Tuning a small helical binder against a bacterial toxin

The starting design is an 89-residue minibinder that rests its second and third helices against a helical patch and a neighbouring loop of a bacterial toxin.

Target: MAKFVLSPQAQKSLTQIQRYTFENYGKQQTSLYLNGLRKRMQQLAKSPLDGKPRSEIKTGYYSYYERRHTIYYRIRDTHIDIIDILHQSMEPDRHL

Starting binder: MKKKVKKAYKEFVKEVDKVVKTGNIDEDKVQEKYMELQDELMKEGKKANEMKKKLKEFGDKLVDYANGKLSLSELIKRYEELKKVFKNN

This is the structural model for those sequences.
């Protein structure tokens, strides 16, 4: 079964996204938005090459733009590692 | 109501009008336009507080509708209440 694993930083980022979304858009919109991110990470675990190679950041990194955030991940033998989830306005060089 | 708010509002209303006419909801597109409208209202500060609050309440009803927890007729009622608030601002 293909899986994704959240890094400690990705876990922190998801908590921050949840807080921001709840404060600005409401409870049910937050659930919808975070569920969308989770479903995308599950889909990427099943089809890891659907993302864009990001070797310019670091060899073996991939990204996928999902709504307002970009999911950064690495492909492993049996799963993907979610490195971080960054808002579209954030530069990966400064945050990864 | 400022130009950017008015444009975002028209785009949101266009998507909700499709829901009202067909009963079908494109949840991702509706959420996209909802969030864009809230973003523009947040730039307006306190003067947009009523619109932000009512839009948030309606956004919750849209999700209830998508989940089968709200009838189309009740959604339309809430939608007309929202439009009245935006017309008055």

On the binder's second helix, Y34, M35, Q38, D39 and M42 gather around target Y25, while Q31 hydrogen-bonds to target Q29 and R67. The third helix runs past target Q28 and Q29. Every structure and change in binding described here is computed, not measured.

In round one, suppose the starting design acquires M42->S/D60->L. Which way does binding move? Prediction: sharply downward, most likely. Binder M42 originally lies against target N24 and Y25, and binder D60 against target Q28. The variant has no reliable pose, perhaps partly because serine is too short to cover the tyrosine.

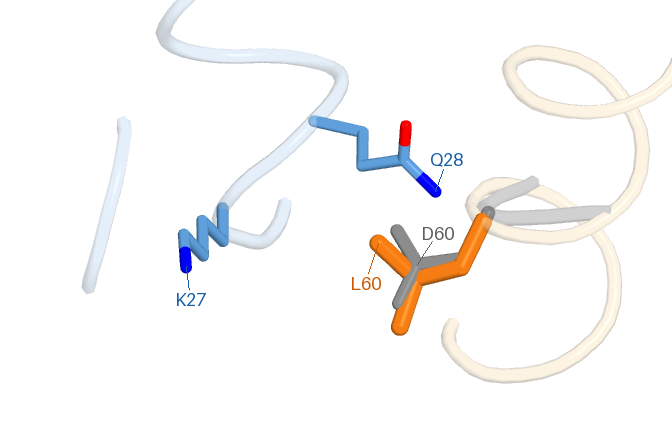
Binder D60->L overlaid on the earlier pose near target K27 and Q28, with the old side chain gray, the new one orange and target residues blue. In every panel, a dashed line is a polar contact in that particular model; the text follows the consensus of the predictions, so the two can differ.

What happens to binding in the Q31->N/D64->A variant? Prediction: it likely falls steeply. No dependable placement emerges. Asparagine may be too short for binder Q31's hydrogen bonds to target Q29 and R67, and alanine cannot reproduce binder D64's bond to target Q28.

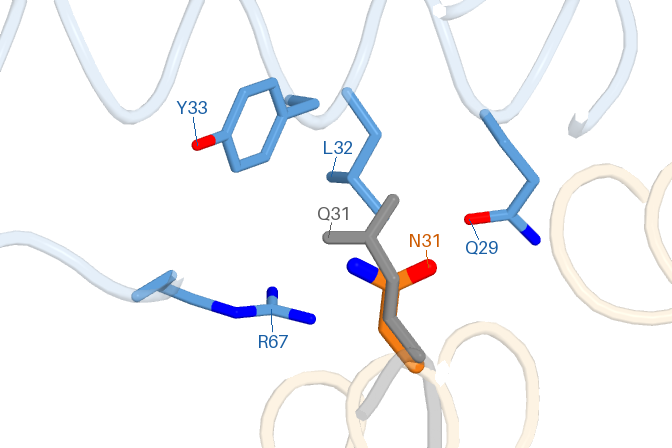
Binder Q31->N beside target Q29, L32, Y33 and R67.

Is E36->K/Q38->Y an upgrade or a downgrade for binding? Prediction: a large downgrade. Beforehand, binder E36 only grazes target R68, and binder Q38 leans on target Y25. Afterward the docking is uncertain. Lysine might repel the arginine, or the added ring might fit poorly.

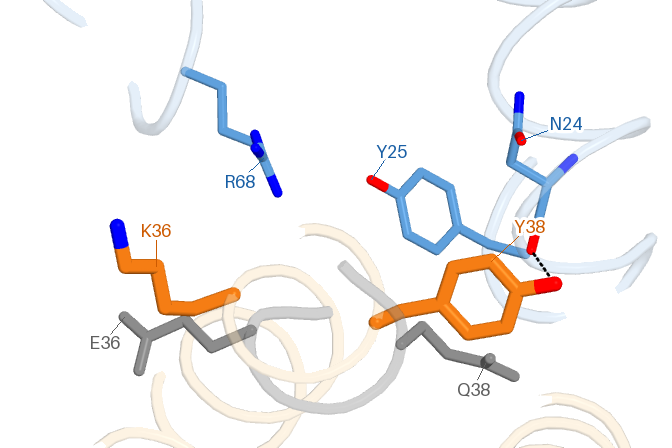
Binder E36->K/Q38->Y with target N24, Y25 and R68.

Would you keep M35->D/D39->L or drop it? Prediction: drop it, as binding suffers badly. The pair removes binder M35's packing against target Y25, Y33 and R68, along with binder D39's hydrogen bond to that Y25 and salt bridge to that R68. Swapping the greasy and charged positions probably mismatches both, and no convincing complex forms.

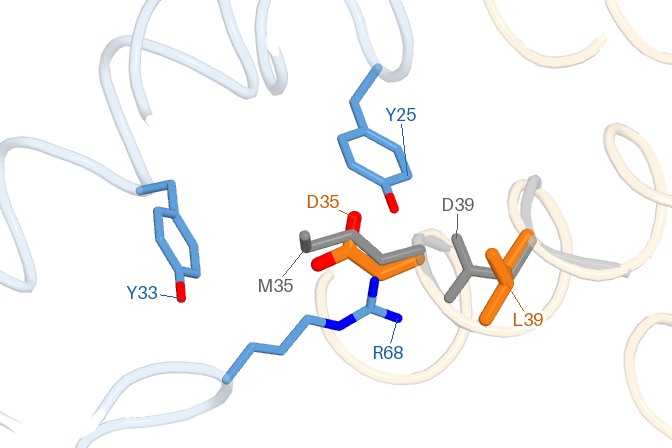
Binder M35->D/D39->L overlaid on the earlier pose near target Y25, Y33 and R68.

Does D28->Y/Q31->H make the association less stable? Prediction: yes, much less stable. The new contacts cannot be read with confidence. Since binder D28 hardly reaches target R67, the likelier cause is disruption of binder Q31's hydrogen bonds by a stiffer histidine.

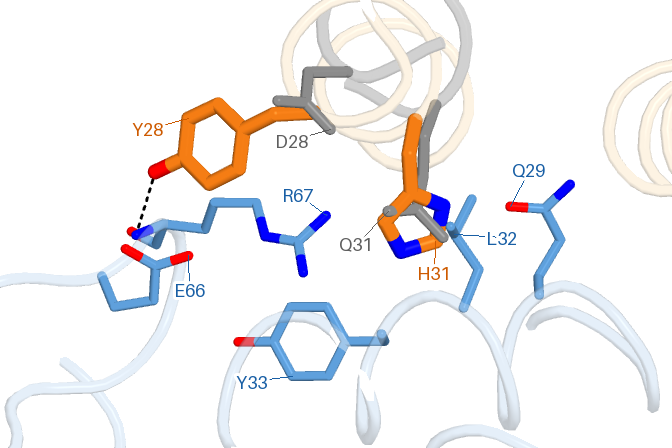
Binder D28->Y/Q31->H among target Q29, L32, Y33, E66 and R67.

Would Y34->H/Q38->F outcompete the best design so far? Prediction: no, it would plausibly lose by a wide margin. Both original residues touch target Y25, and binder Y34 also bonds to its backbone. Histidine may not span that distance, though the variant's position is too uncertain to tell.

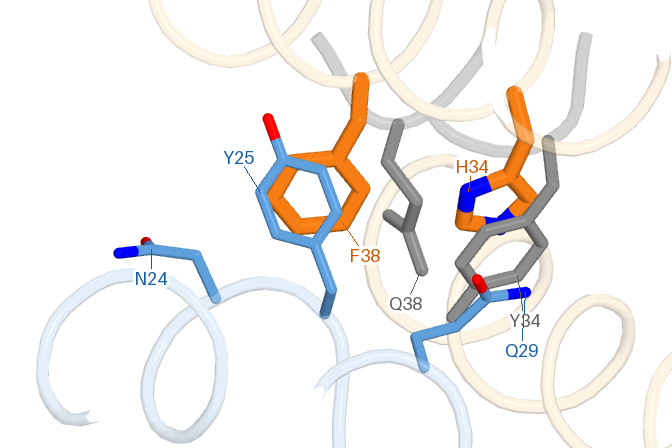
Binder Y34->H/Q38->F with target N24, Y25 and Q29.

If the best design so far acquires D28->E/N49->D, where does binding go? Prediction: upward, most likely. Binder position 28 goes from brushing target R67 to sitting near the like-charged target E66, while position 49 has no lasting contact either way. Neither explains the gain. Elsewhere, binder E27 and Q31 gain packing against target L32 and Y33 respectively, suggesting a small shift in fit. Both substitutions carry forward.

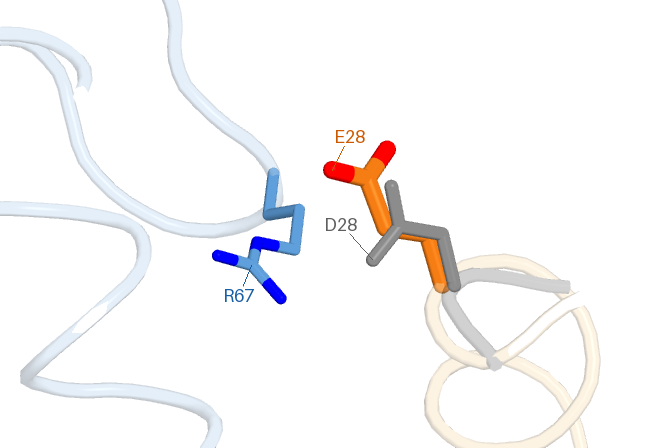
Binder D28->E near target R67.

What happens to binding with E27->I/D64->E? Prediction: it likely goes up. Binder position 27 still meets target L32, now with a hydrophobic side chain that should suit leucine better. Binder position 64 gives up its hydrogen bond to target Q28, so that bond appears dispensable. Binder V63 also reaches target Q29, and binder E28 is no longer close to target E66. Both substitutions stay, with their contributions unseparated.

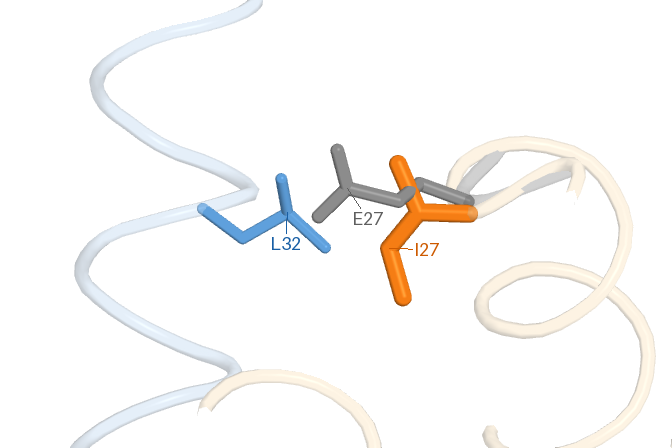
Binder E27->I beside target L32.

Is K56->H/D60->Y an upgrade or a downgrade? Prediction: a severe downgrade in binding. In the best design so far, binder K56 and D60 hydrogen-bond to the target backbone at E23 and Q28 respectively. Rigid rings may be awkward replacements, and the variant finds no trustworthy pose.

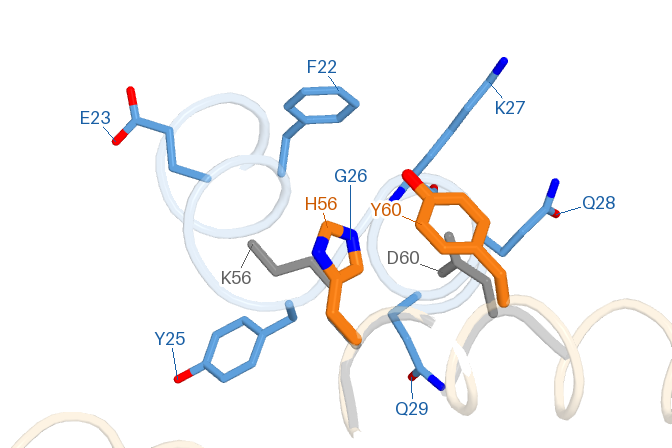
Binder K56->H/D60->Y overlaid on the earlier pose along target F22, E23 and Y25 through Q29.

Would you keep or drop M35->E/V63->E? Prediction: drop it, because binding weakens greatly. Binder M35 nestles against target Y25, Y33 and R68, and binder V63 against target Q28 and Q29. With glutamates, the arrangement is unresolved. As in round four, burying an acid beside the tyrosines may be costly.

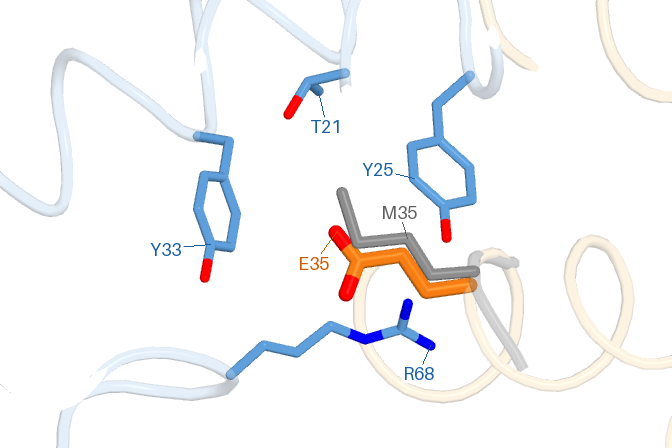
Binder M35->E overlaid on the earlier pose near target T21, Y25, Y33 and R68.

Does Q31->M/G59->T destabilize the association? Prediction: yes, greatly. Binder M31 touches target Q29 and L32 but makes none of glutamine's hydrogen bonds. Binder position 59 loses its backbone bond to target Q29, and binder I27, K56 and D60 lose contacts too. Depriving that target glutamine of polar partners is a plausible cause.

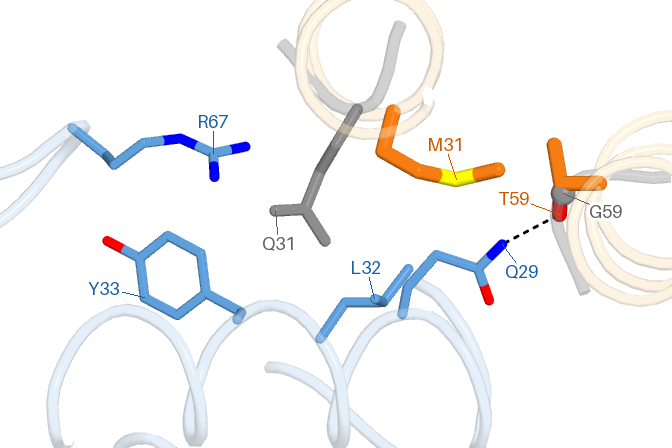
Binder Q31->M/G59->T with target Q29, L32, Y33 and R67.

Would E28->F/Y34->R beat the best design so far for the target? Prediction: no, it would plausibly trail far behind. No clear binding mode remains. Binder E28 only skims target R67, so suspicion falls more on losing binder Y34, whose ring lies against target Y25 and Q29.

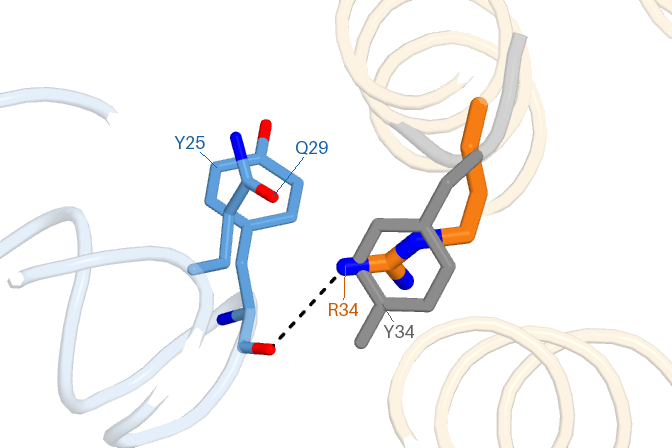
Binder Y34->R beside target Y25 and Q29.

Suppose the design takes on K56->A/D60->T. Which way does binding move? Prediction: far downward, most likely. As in round nine, the pose becomes doubtful. Small replacements fare poorly just as rings do, which suggests that the original bonds to the backbone of target E23 and Q28 may matter more than size.

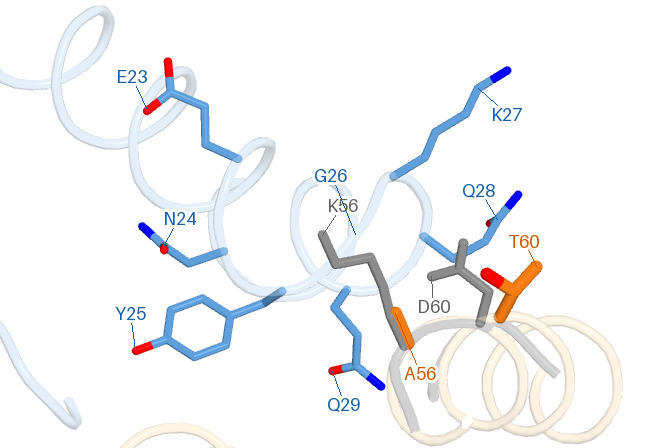
Binder K56->A/D60->T overlaid on the earlier pose along target E23 through Q29.

What becomes of binding with Q31->R/D39->P? Prediction: it likely plunges. The variant cannot be placed reliably. Arginine would bring positive charge near target R67, while proline removes the salt bridge to target R68 and may kink the binder's helix.

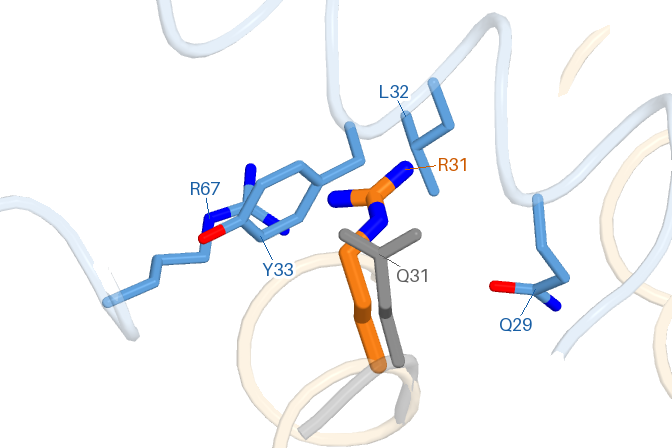
Binder Q31->R overlaid on the earlier pose near target Q29, L32, Y33 and R67.

For binding, is Q38->Y/M42->K an upgrade or a downgrade? Prediction: a major downgrade. Both new residues hydrogen-bond to target N24, but binder position 42 stops covering target Y25, and binder K56, D60 and V63 each lose a contact. The added bonds apparently cannot make up for these losses.

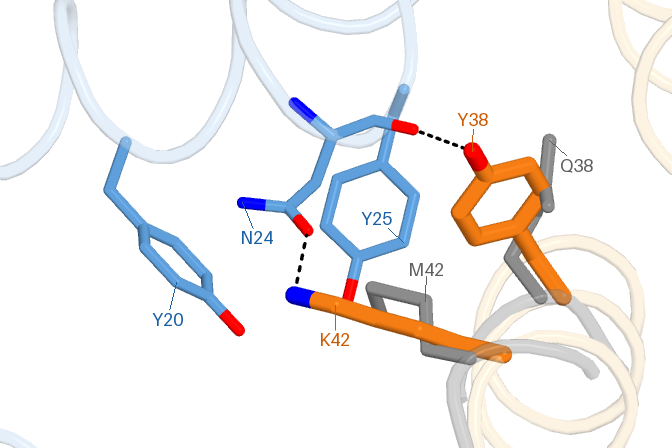
Binder Q38->Y/M42->K with target Y20, N24 and Y25.

Would you keep I27->L/E64->L or drop it? Prediction: drop it, since binding suffers. Binder L27 still meets target L32, binder L64 picks up target Q28, and binder D60 gains bonds to the target backbone. Binder Q31 does slip away from target Y33, but the contacts do not clearly explain the decline.

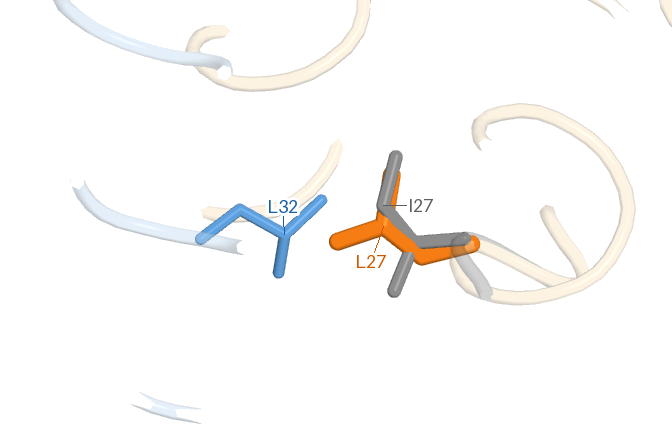
Binder I27->L beside target L32.

Does E32->D/Q38->M make the association less stable? Prediction: no, it becomes more stable. Binder position 32, previously without a steady partner, forms a salt bridge with target R67, and binder E28's backbone bonds to the same arginine. Binder M38 keeps the contact with target Y25 using a greasier, still flexible chain. Either change could outweigh the losses elsewhere, which include binder D60's bond to the backbone of target Q28. Both are kept.

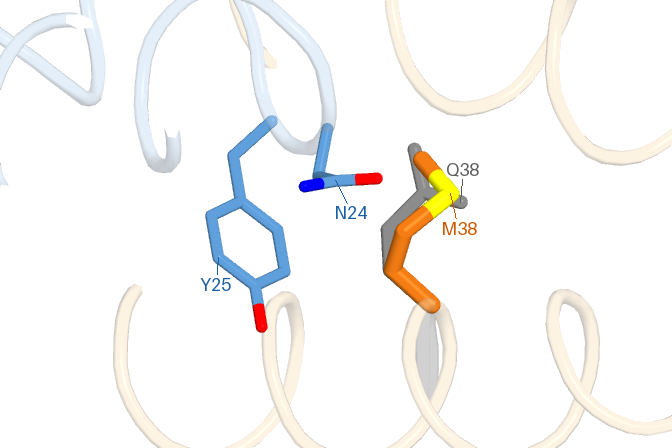
Binder Q38->M beside target N24 and Y25.

That variant is the best overall, carrying E27->I/D28->E/E32->D/Q38->M/N49->D/D64->E. Its interface is modelled with confidence, and its predicted binding is far better than that of the starting design.

Final binder: MKKKVKKAYKEFVKEVDKVVKTGNIDIEKVQDKYMELMDELMKEGKKADEMKKKLKEFGDKLVEYANGKLSLSELIKRYEELKKVFKNN

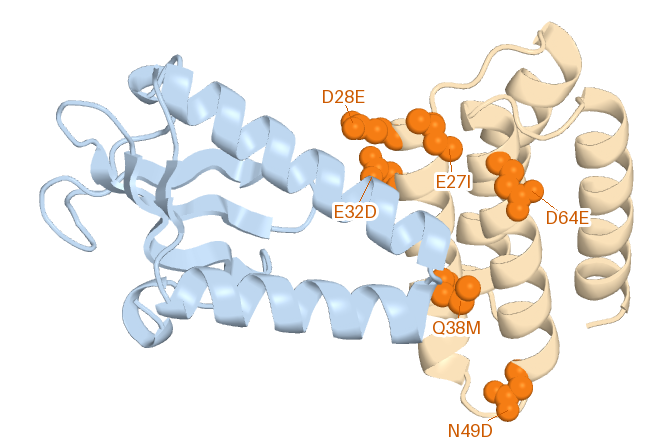
The final complex, with the target pale blue, the binder pale orange and side chains that differ from the start as orange spheres.

What does this target want? The predictions favor surrounding target Y25 with binder Y34 and flexible, nonpolar methionines at 35, 38 and 42. They favor binder Q31 and G59 as hydrogen-bond partners for target Q29, and binder aspartates at 32 and 39 facing target R67 and R68. Around that core, they prefer binder I27 against target L32, with binder K56, D60 and V63 retained along the stretch from target E23 to Q29.

On the binder, the predictions argue against acids at 35, aromatic rings at 38, polar replacements at 42, proline within the second helix and all the tested alternatives to Q31. Because every substitution comes paired with another, each of these single-position preferences remains an inference.